# Changing a nanobody against the RQC P-site tRNA stabilizing factor

The target is the RQC P-site tRNA stabilizing factor from Eubacteriales, and the sequence used here may be one domain of it. The site lies in its C-terminal half, where loops and strands flank a short helix and hydrophobic side chains mix with polar and charged ones.

Target sequence: MRLDRWLKVSRLIRRRPIATNMCWGGRVKLNDVPAKPSAQVKVGDVIEVNYGRRLLRVQVEMVQESMPPQLAPMMYKVLYEHREPEPLEFYD

Starting binder, a 124-residue nanobody: QVQLQESGGGLVQAGGSLRLSCAASEHPSRLSAMGWFRQAPGKEREFVAAINWSGDITYYADSVKGRFTISRDNAKRTQYLQMSSLKPEDTAVYYCAARGRNVVVSSDDGLDYWGQGTQVTVSS

In silico complex, binder last:
Amino acid sequence: MRLDRWLKVSRLIRRRPIATNMCWGGRVKLNDVPAKPSAQVKVGDVIEVNYGRRLLRVQVEMVQESMPPQLAPMMYKVLYEHREPEPLEFYD
Amino acid sequence: QVQLQESGGGLVQAGGSLRLSCAASEHPSRLSAMGWFRQAPGKEREFVAAINWSGDITYYADSVKGRFTISRDNAKRTQYLQMSSLKPEDTAVYYCAARGRNVVVSSDDGLDYWGQGTQVTVSS
């Protein structure tokens, strides 16, 4: 499955075009390497997303073409999260 | 702080059944989903089943569809995995997992919880 699609299905990045742009912008790493939106994702891969004031590192648990939003968090295990304090920031 | 405790694992003959339980230690009001993963020796951990907090949305791995049923008892803060028609390939350590809400903002909403695991062994 493409990285940008996986990011959308997992709800880590809610919209596909934003996921694509973040990959091209170097804000997404796949196994510690900045990755193209077309990079293939498999179970066990490590994905790091830089939202700006938030950095999230996850391990892929599921690769599915669709997932109910309420179950999307089951698609990954959080390995690491860093969040800068105030001011409050909701998005990058 | 949520702690998860699995129970119900054991040895069973092929074709048999087991019911796994996972009890949460505290109010899980920040949780959005719960589920089960399993890991056989020498293999990567794999997804088994998930259920949302309200109990009305479920999802199963293809390898267990039709044989396993996930459910919740909200009054007991417990989820269950009913396993039927068990095969030797189902032999693994089964882990209960719970996830916080998947929305931008606080670390409390992103918390992951895992149990210690319970062994299920299916003999032929």

All structures and binding outcomes here come from computation, not measurement. Numbering runs sequentially along each chain, without an antibody scheme.

At the start, the binder's CDR1 and CDR2 lie over target M62 through M74, its CDR3 reaches target P73 through V78, and its framework meets target E61, M62, M74 and K77. Each step makes changes to the binder and is compared with the parent sequence, the best design so far.

## Step 1: A50Y/A97M

The A50Y/A97M form of the binder is predicted to grip the target far less tightly. In the parent sequence, A50 in CDR2 rests against target L71, and A97 in CDR3 grazes target M74. The variant has no dependable placement on the target. Both changes add bulk, so crowding is plausible, but neither can be blamed alone.

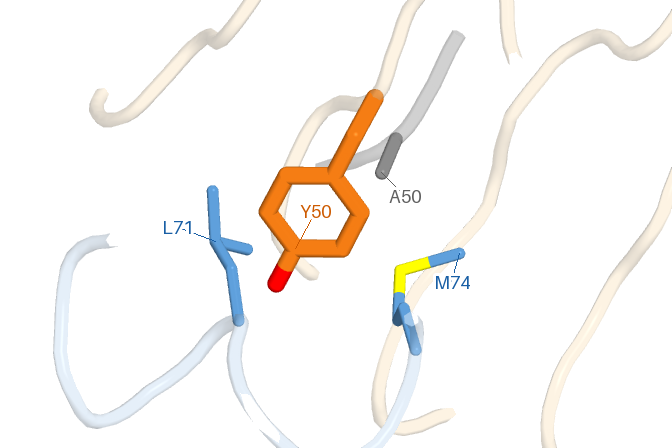
A50Y beside target L71 and M74, with the old side chain gray, the new one orange and target residues blue. In every panel, a dashed line is a polar contact in that particular model; a bond that most other predictions lack is treated as absent in the text.

## Step 2: N52I/S106W/D112Y

Let's talk about N52I/S106W/D112Y. It badly hurts predicted binding. N52 in CDR2 touches target Q70. In CDR3, D112 hydrogen-bonds to the backbone of target V78, while S106 has no lasting contact. Trading these small polar residues for larger, more hydrophobic ones leaves the binding position uncertain, and the parent sequence stays.

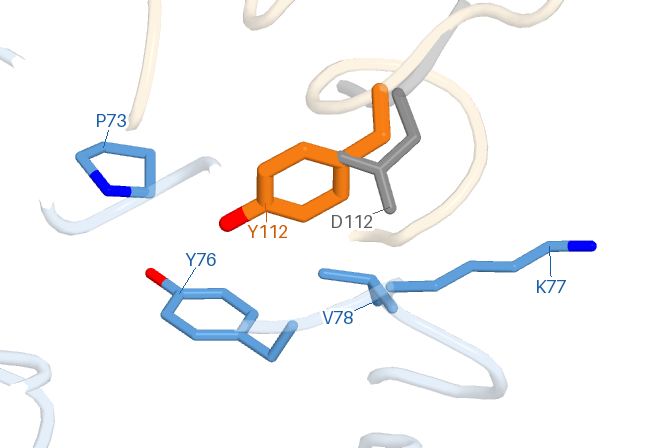
D112Y near target P73, Y76, K77 and V78, with the variant overlaid on the earlier pose.

## Step 3: G100D

It seems that G100D, placed in the parent sequence, is unfavorable to predicted binding. G100 in CDR3 only brushes target P73, and the aspartate variant cannot be placed reliably. So faint a contact explains little. Glycine may allow a loop shape that aspartate resists.

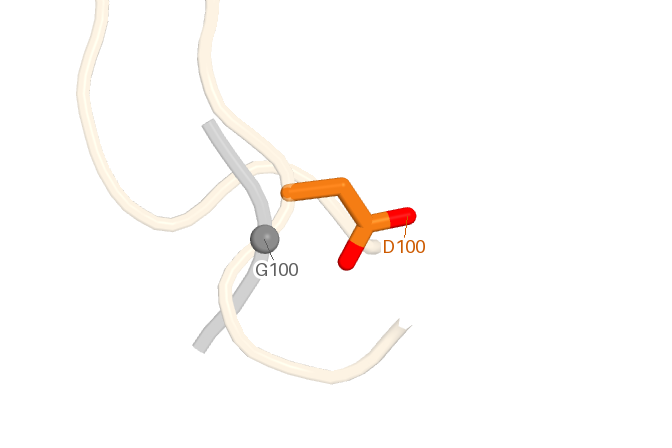
G100D, with no target residue close enough to draw.

## Step 4: A33R/G100F/D112E

When you put A33R/G100F/D112E into the binder, predicted affinity falls sharply. A33 in CDR1 sits against target L71 and M74, a hydrophobic spot that would probably suit a long, charged arginine poorly. The variant also replaces the flexible G100 and lengthens the acid that bonds to target V78. No clear binding position emerges, and the parent sequence stays.

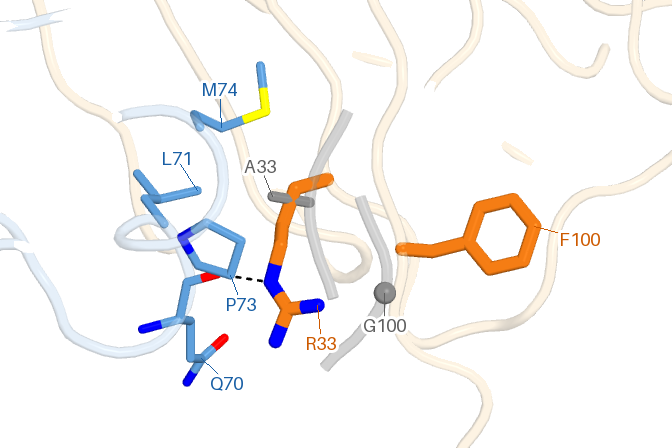
A33R and G100F with target Q70, L71, P73 and M74.

## Step 5: A50L/D112S

The A50L/D112S form of the binder is predicted to grip the target more tightly. Where alanine reaches only target L71, leucine nestles among target M62, M67, L71 and M74. Its branched, nonpolar side chain appears to fill this hydrophobic patch. Framework F37 and F47 also gain contact with target M62 and Q64, respectively.

S112 gives up the hydrogen bond to target V78 and merely skims that strand, while binder R99 loses its bond to the backbone of target Y76. The contacts point to leucine as the source of the gain, though this step does not isolate it. Both changes enter the parent sequence.

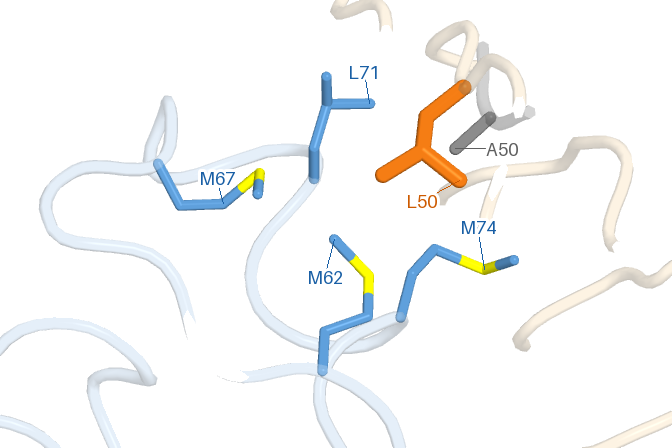
A50L with target M62, M67, L71 and M74.

## Step 6: L50F/A98W

Let's talk about L50F/A98W. It hurts predicted binding. The binder settles differently, with F50 against target P68, Q70 and L71 and away from the methionines that leucine touches. In CDR3, W98 only grazes target M74, as alanine does. A rigid ring may fit the patch less well than leucine, although the tryptophan could also drive the shift. Neither change is kept.

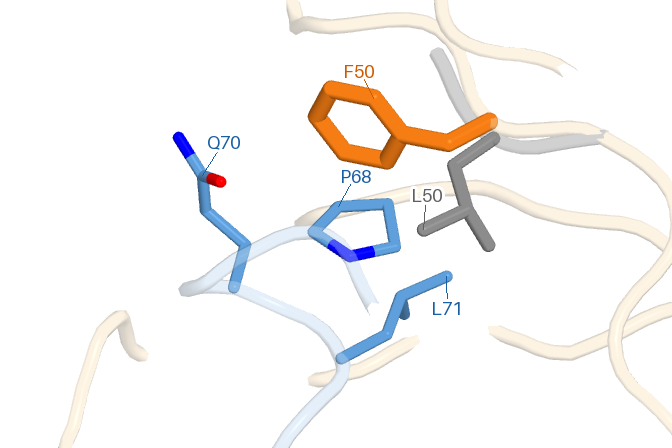
L50F with target P68, Q70 and L71, the old binder overlaid on the new pose.

## Step 7: R99T/S112A

It seems that R99T/S112A is strongly unfavorable to predicted binding. R99 in CDR3 lies along target P73 and M74 and hydrogen-bonds to the backbone of P73. Threonine probably lacks the reach to do both, while S112A removes a hydroxyl with little target contact. The modelled complex becomes unreliable, and the parent sequence stays.

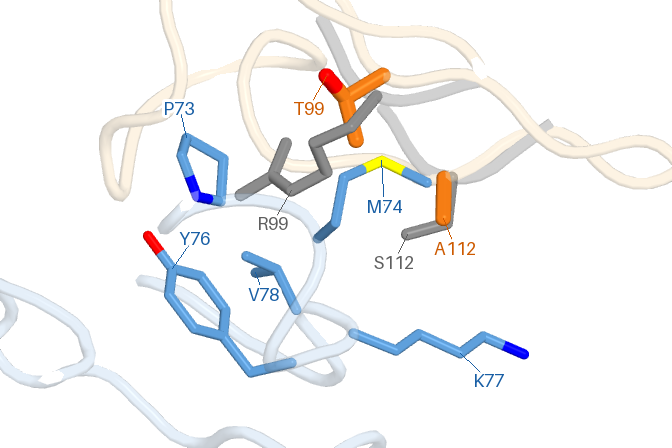
R99T and S112A near target P73, M74, Y76, K77 and V78, with the variant overlaid on the earlier pose.

## Step 8: L50A/I57Q

When you put L50A/I57Q into the binder, predicted affinity drops steeply. Alanine withdraws leucine's bulk from the methionine patch, and polar glutamine replaces a CDR2 isoleucine that covers target P68, Q70 and L71. The variant finds no convincing position. The starting binder does dock with A50, so I57Q may share the blame.

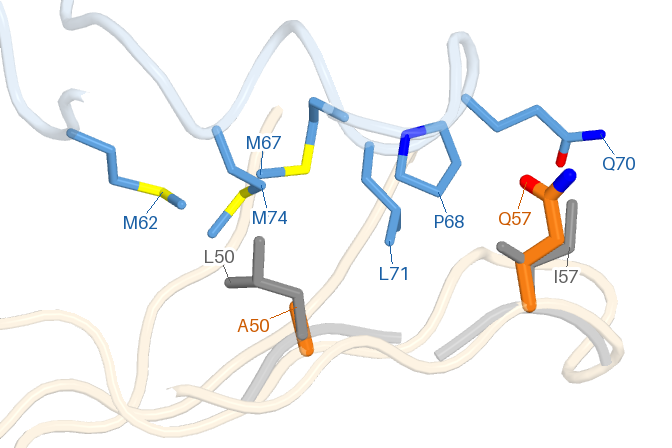
L50A and I57Q near target M62, M67, P68, Q70, L71 and M74, with the variant overlaid on the earlier pose.

## Step 9: S32G/I51P

The S32G/I51P form of the binder is predicted to grip the target much less tightly. S32 in CDR1 lightly touches target Q70 and P73, and I51 in CDR2 brushes target L71. These contacts hardly explain why the docking becomes uncertain. Glycine loosens a backbone and proline restricts it, so the binder's own shape may suffer.

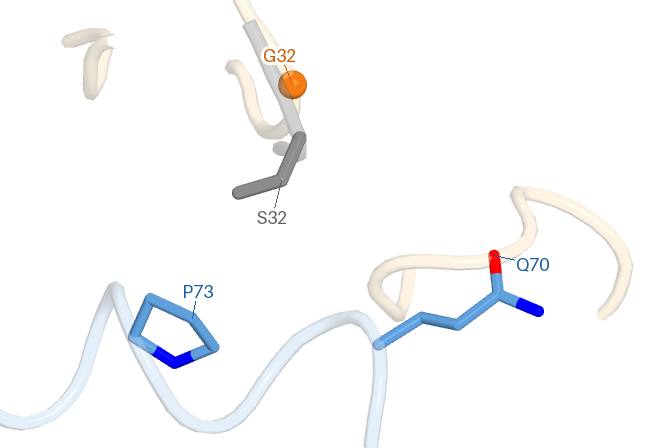
S32G near target Q70 and P73, with the variant overlaid on the earlier pose.

## Step 10: L50N/Y59L/S112I

Let's talk about L50N/Y59L/S112I. It does great harm to predicted binding, leaving no trustworthy arrangement. Asparagine brings a polar amide to leucine's hydrophobic patch. Y59 in CDR2 lies against target Q64, M67 and P68 and hydrogen-bonds to the backbone of target S66, which a leucine side chain cannot do. Isoleucine adds bulk near target V78. Any of these could contribute, and none is kept.

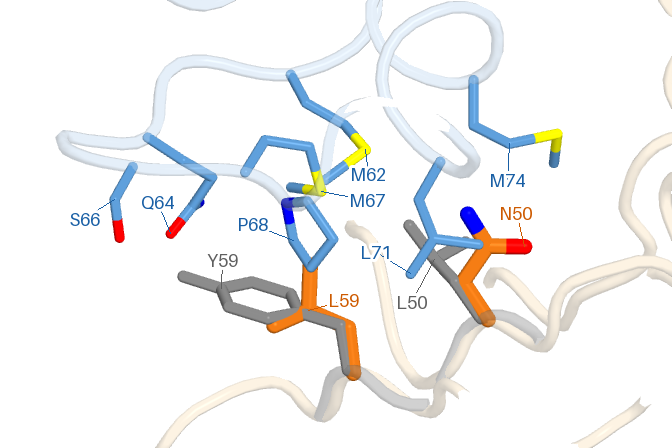
L50N and Y59L near target M62, Q64, S66, M67, P68, L71 and M74, with the variant overlaid on the earlier pose.

## Step 11: L50Y

It seems that L50Y is highly unfavorable to predicted binding. Tyrosine replaces the leucine lodged among target M62, M67, L71 and M74, and the binder no longer has a well-defined position. This change stands alone, so the effect belongs to position 50. Together with steps 1 and 6, it suggests that the patch accommodates aromatic rings poorly.

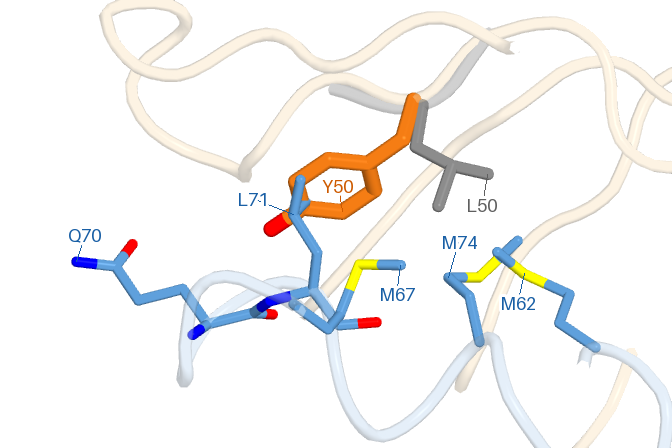
L50Y near target M62, M67, Q70, L71 and M74, with the variant overlaid on the earlier pose.

## Step 12: Y59L/R99F/S112L

When you put Y59L/R99F/S112L into the binder, predicted affinity falls a long way. The parent sequence hydrogen-bonds to the backbone of target S66 through Y59 and to that of target P73 through R99. Neither replacement side chain can form such bonds, and S112L adds hydrophobic bulk beside the target strand. The placement is too uncertain to separate these effects.

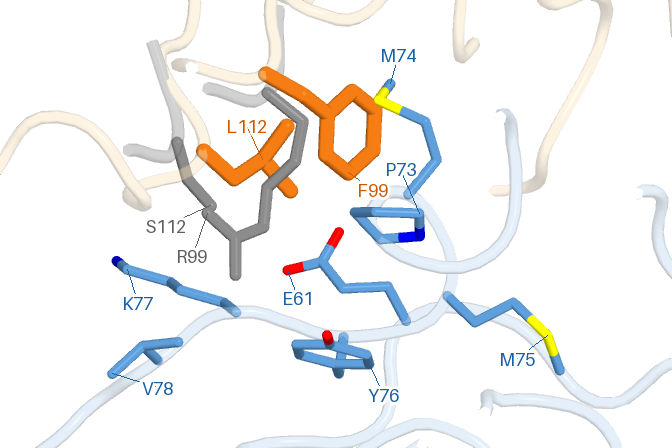
R99F and S112L near target E61 and P73 through V78, with the variant overlaid on the earlier pose.

## Step 13: R99D/S112Y

The R99D/S112Y form of the binder is predicted to grip the target far more weakly, with no credible docking. Aspartate reverses the charge at 99 and cannot replace arginine as a hydrogen-bond donor to the backbone of target P73. Tyrosine may also crowd the strand around target K77. The parent sequence stays.

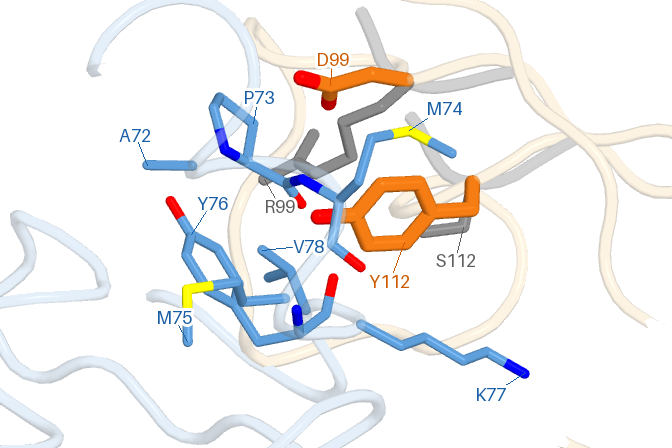
S112Y and R99D near target A72 through V78, with the variant overlaid on the earlier pose.

## Step 14: N52L/I57L

Let's talk about N52L/I57L. It hurts predicted binding. In the parent sequence, N52 now hydrogen-bonds to target Q70, whereas leucine only leans against Q70 and L71. L57 keeps isoleucine's contacts with target P68, Q70 and L71, and binder Y59 loses touch with target Q64. The missing hydrogen bond is a plausible cost, but the altered branching at 57 could matter too.

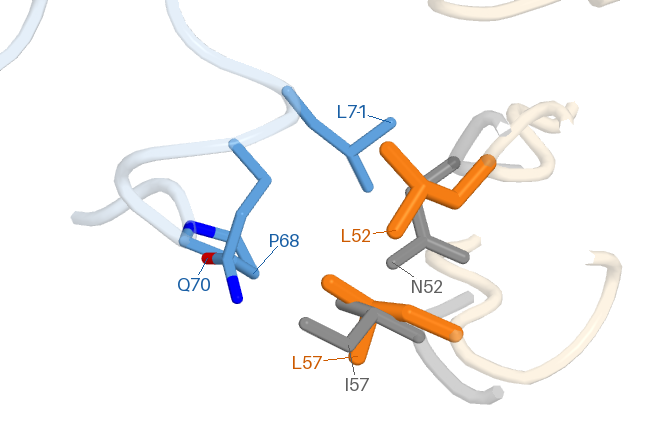
I57L and N52L with target P68, Q70 and L71.

## Step 15: S32I

It seems that S32I is favorable to predicted binding. Serine only skims target Q70 and P73, while isoleucine settles against P73. Proline's ring is nonpolar, so covering it with a hydrophobic side chain likely explains the gain, which comes even though binder Y59 loses contact with target Q64. S32I joins the parent sequence.

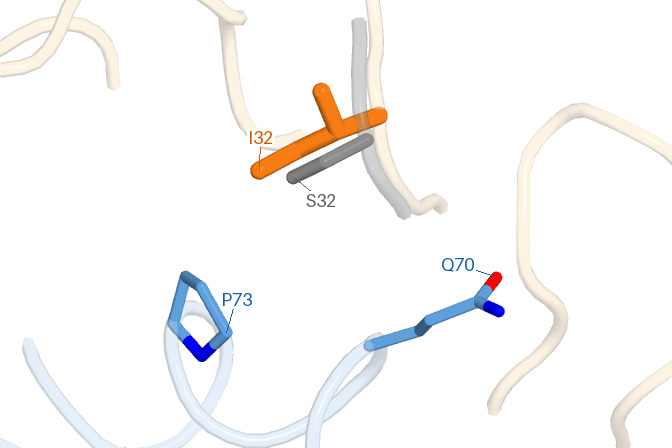
S32I with target Q70 and P73.

## Step 16: D108G/D109Q/G110I

When you put D108G/D109Q/G110I into the binder, predicted affinity rises. In this stretch of CDR3, position 108 has no lasting contact before or after. D109 grazes target V78, and Q109 grazes V78 and E81. G110 also just brushes target V78, but I110 rests on target P73.

Binder R99 gains a salt bridge to target E61 and recovers its hydrogen bond to the backbone of target Y76. Hydrophobic cover for the proline may help, as may removing negative charge near the target's glutamates. The changes cannot be credited separately, and all three enter the parent sequence.

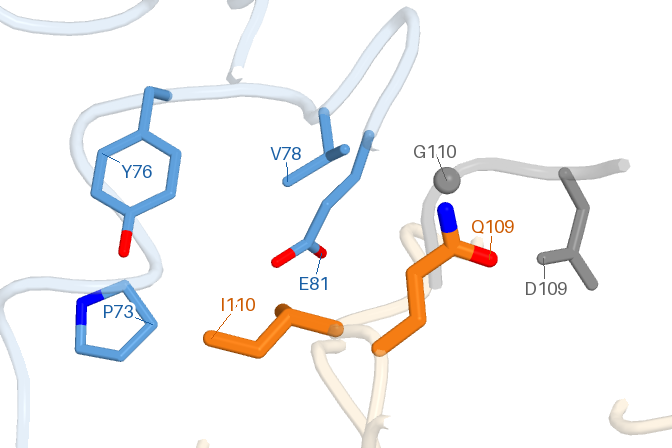
G110I and D109Q with target P73, Y76, V78 and E81, the old binder overlaid on the new pose.

## Step 17: L50Q/Y59W/A98L

The L50Q/Y59W/A98L form of the binder is predicted to grip the target much less tightly. The binder shifts, and Q50 leaves the methionines to touch target P68 and L71 and hydrogen-bond to target Q70. W59 meets target P68 and P69 without tyrosine's bond to S66, and L98 loses alanine's faint contact with target M74. The new hydrogen bond apparently cannot make up for these losses.

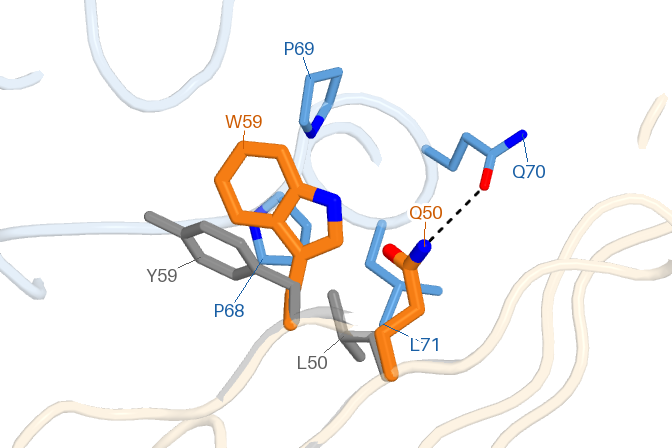
L50Q and Y59W with target P68, P69, Q70 and L71, the old binder overlaid on the new pose.

## Step 18: A33L

Let's talk about A33L. It hurts predicted binding. Alanine now touches only target M74, while leucine reaches target L71, P73 and M74. Binder Y59 and R99 gain hydrogen bonds to target S66 and the M74 backbone, respectively, but R99 no longer lies against target P73. The contacts do not clearly explain the decline, though leucine may crowd the arginine. A33 stays.

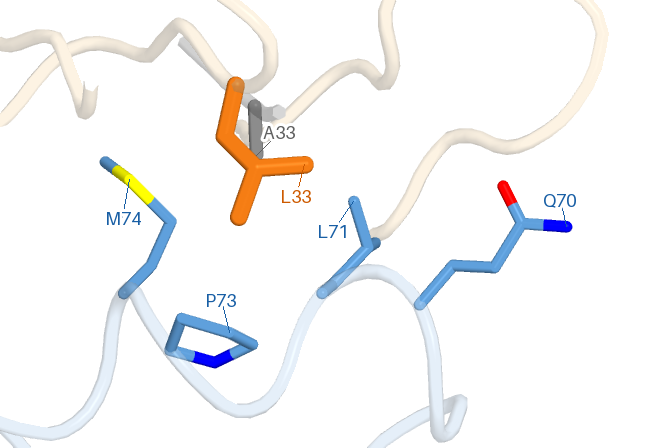
A33L with target Q70, L71, P73 and M74.

## Step 19: T58V/R99L/S107A

It seems that T58V/R99L/S107A is very unfavorable to predicted binding. T58 in CDR2 and S107 in CDR3 only skim target L71 and R83, respectively. Leucine at 99, however, can supply neither arginine's salt bridge to target E61 nor its hydrogen bonds to the backbone of target P73 and Y76. That is the likeliest reason the complex cannot be modelled reliably, though it is not isolated.

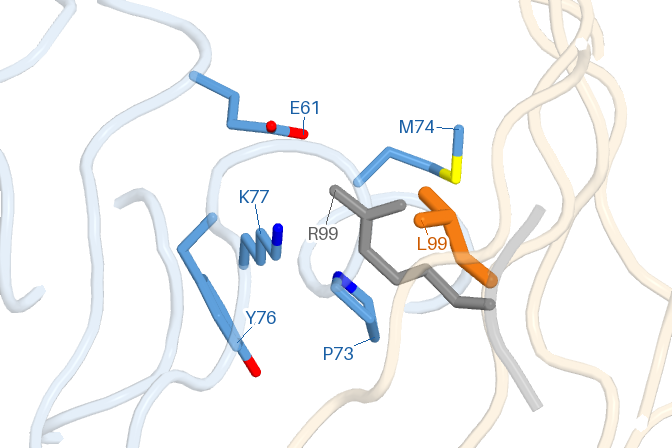
R99L near target E61, P73, M74, Y76 and K77, with the variant overlaid on the earlier pose.

## The resulting design

The best design comes from step 16 and carries S32I/A50L/D108G/D109Q/G110I/D112S. It is predicted to bind far better than the starting binder, with moderate confidence in the modelled interface.

Final sequence: QVQLQESGGGLVQAGGSLRLSCAASEHPSRLIAMGWFRQAPGKEREFVALINWSGDITYYADSVKGRFTISRDNAKRTQYLQMSSLKPEDTAVYYCAARGRNVVVSSGQILSYWGQGTQVTVSS

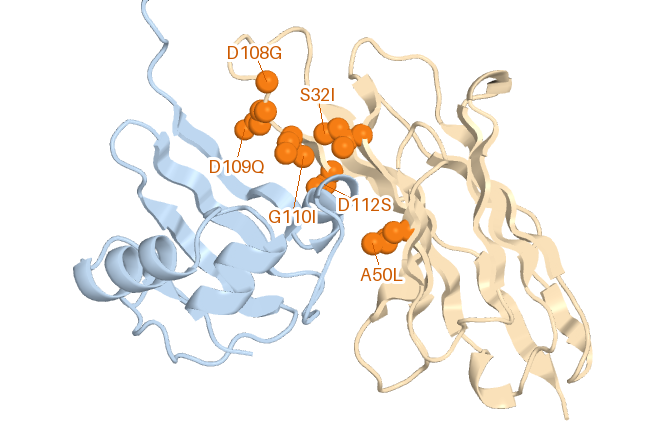
The whole final complex, with the target pale blue, the binder pale orange and side chains that differ from the start as orange spheres.

## What this target wants from a binder

The predictions favor a medium-sized aliphatic side chain, leucine, at binder position 50, among target M62, M67, L71 and M74. Around it, framework F37 and F47 cover target M62, I57 covers target P68, Q70 and L71, and Y59 combines ring contact with a hydrogen bond to the target S66 backbone.

They also favor arginine at 99, where a long, positive side chain reaches target E61 and the backbone of P73 and Y76. Every variant that replaces it fares far worse, though always with other changes present. Hydrophobic cover near target P73 looks useful too. Isoleucine at 32 helps on its own, although its contact is not among the main ones in the final model, and isoleucine at 110 arrives with two fewer acidic residues in CDR3.

The predictions argue against aromatic or polar residues at 50, a larger side chain at 33, and replacing G100, with the clearest evidence from L50Y, A33L and G100D. More tentatively, they favor keeping N52 and Y59 and avoiding bulk at 112.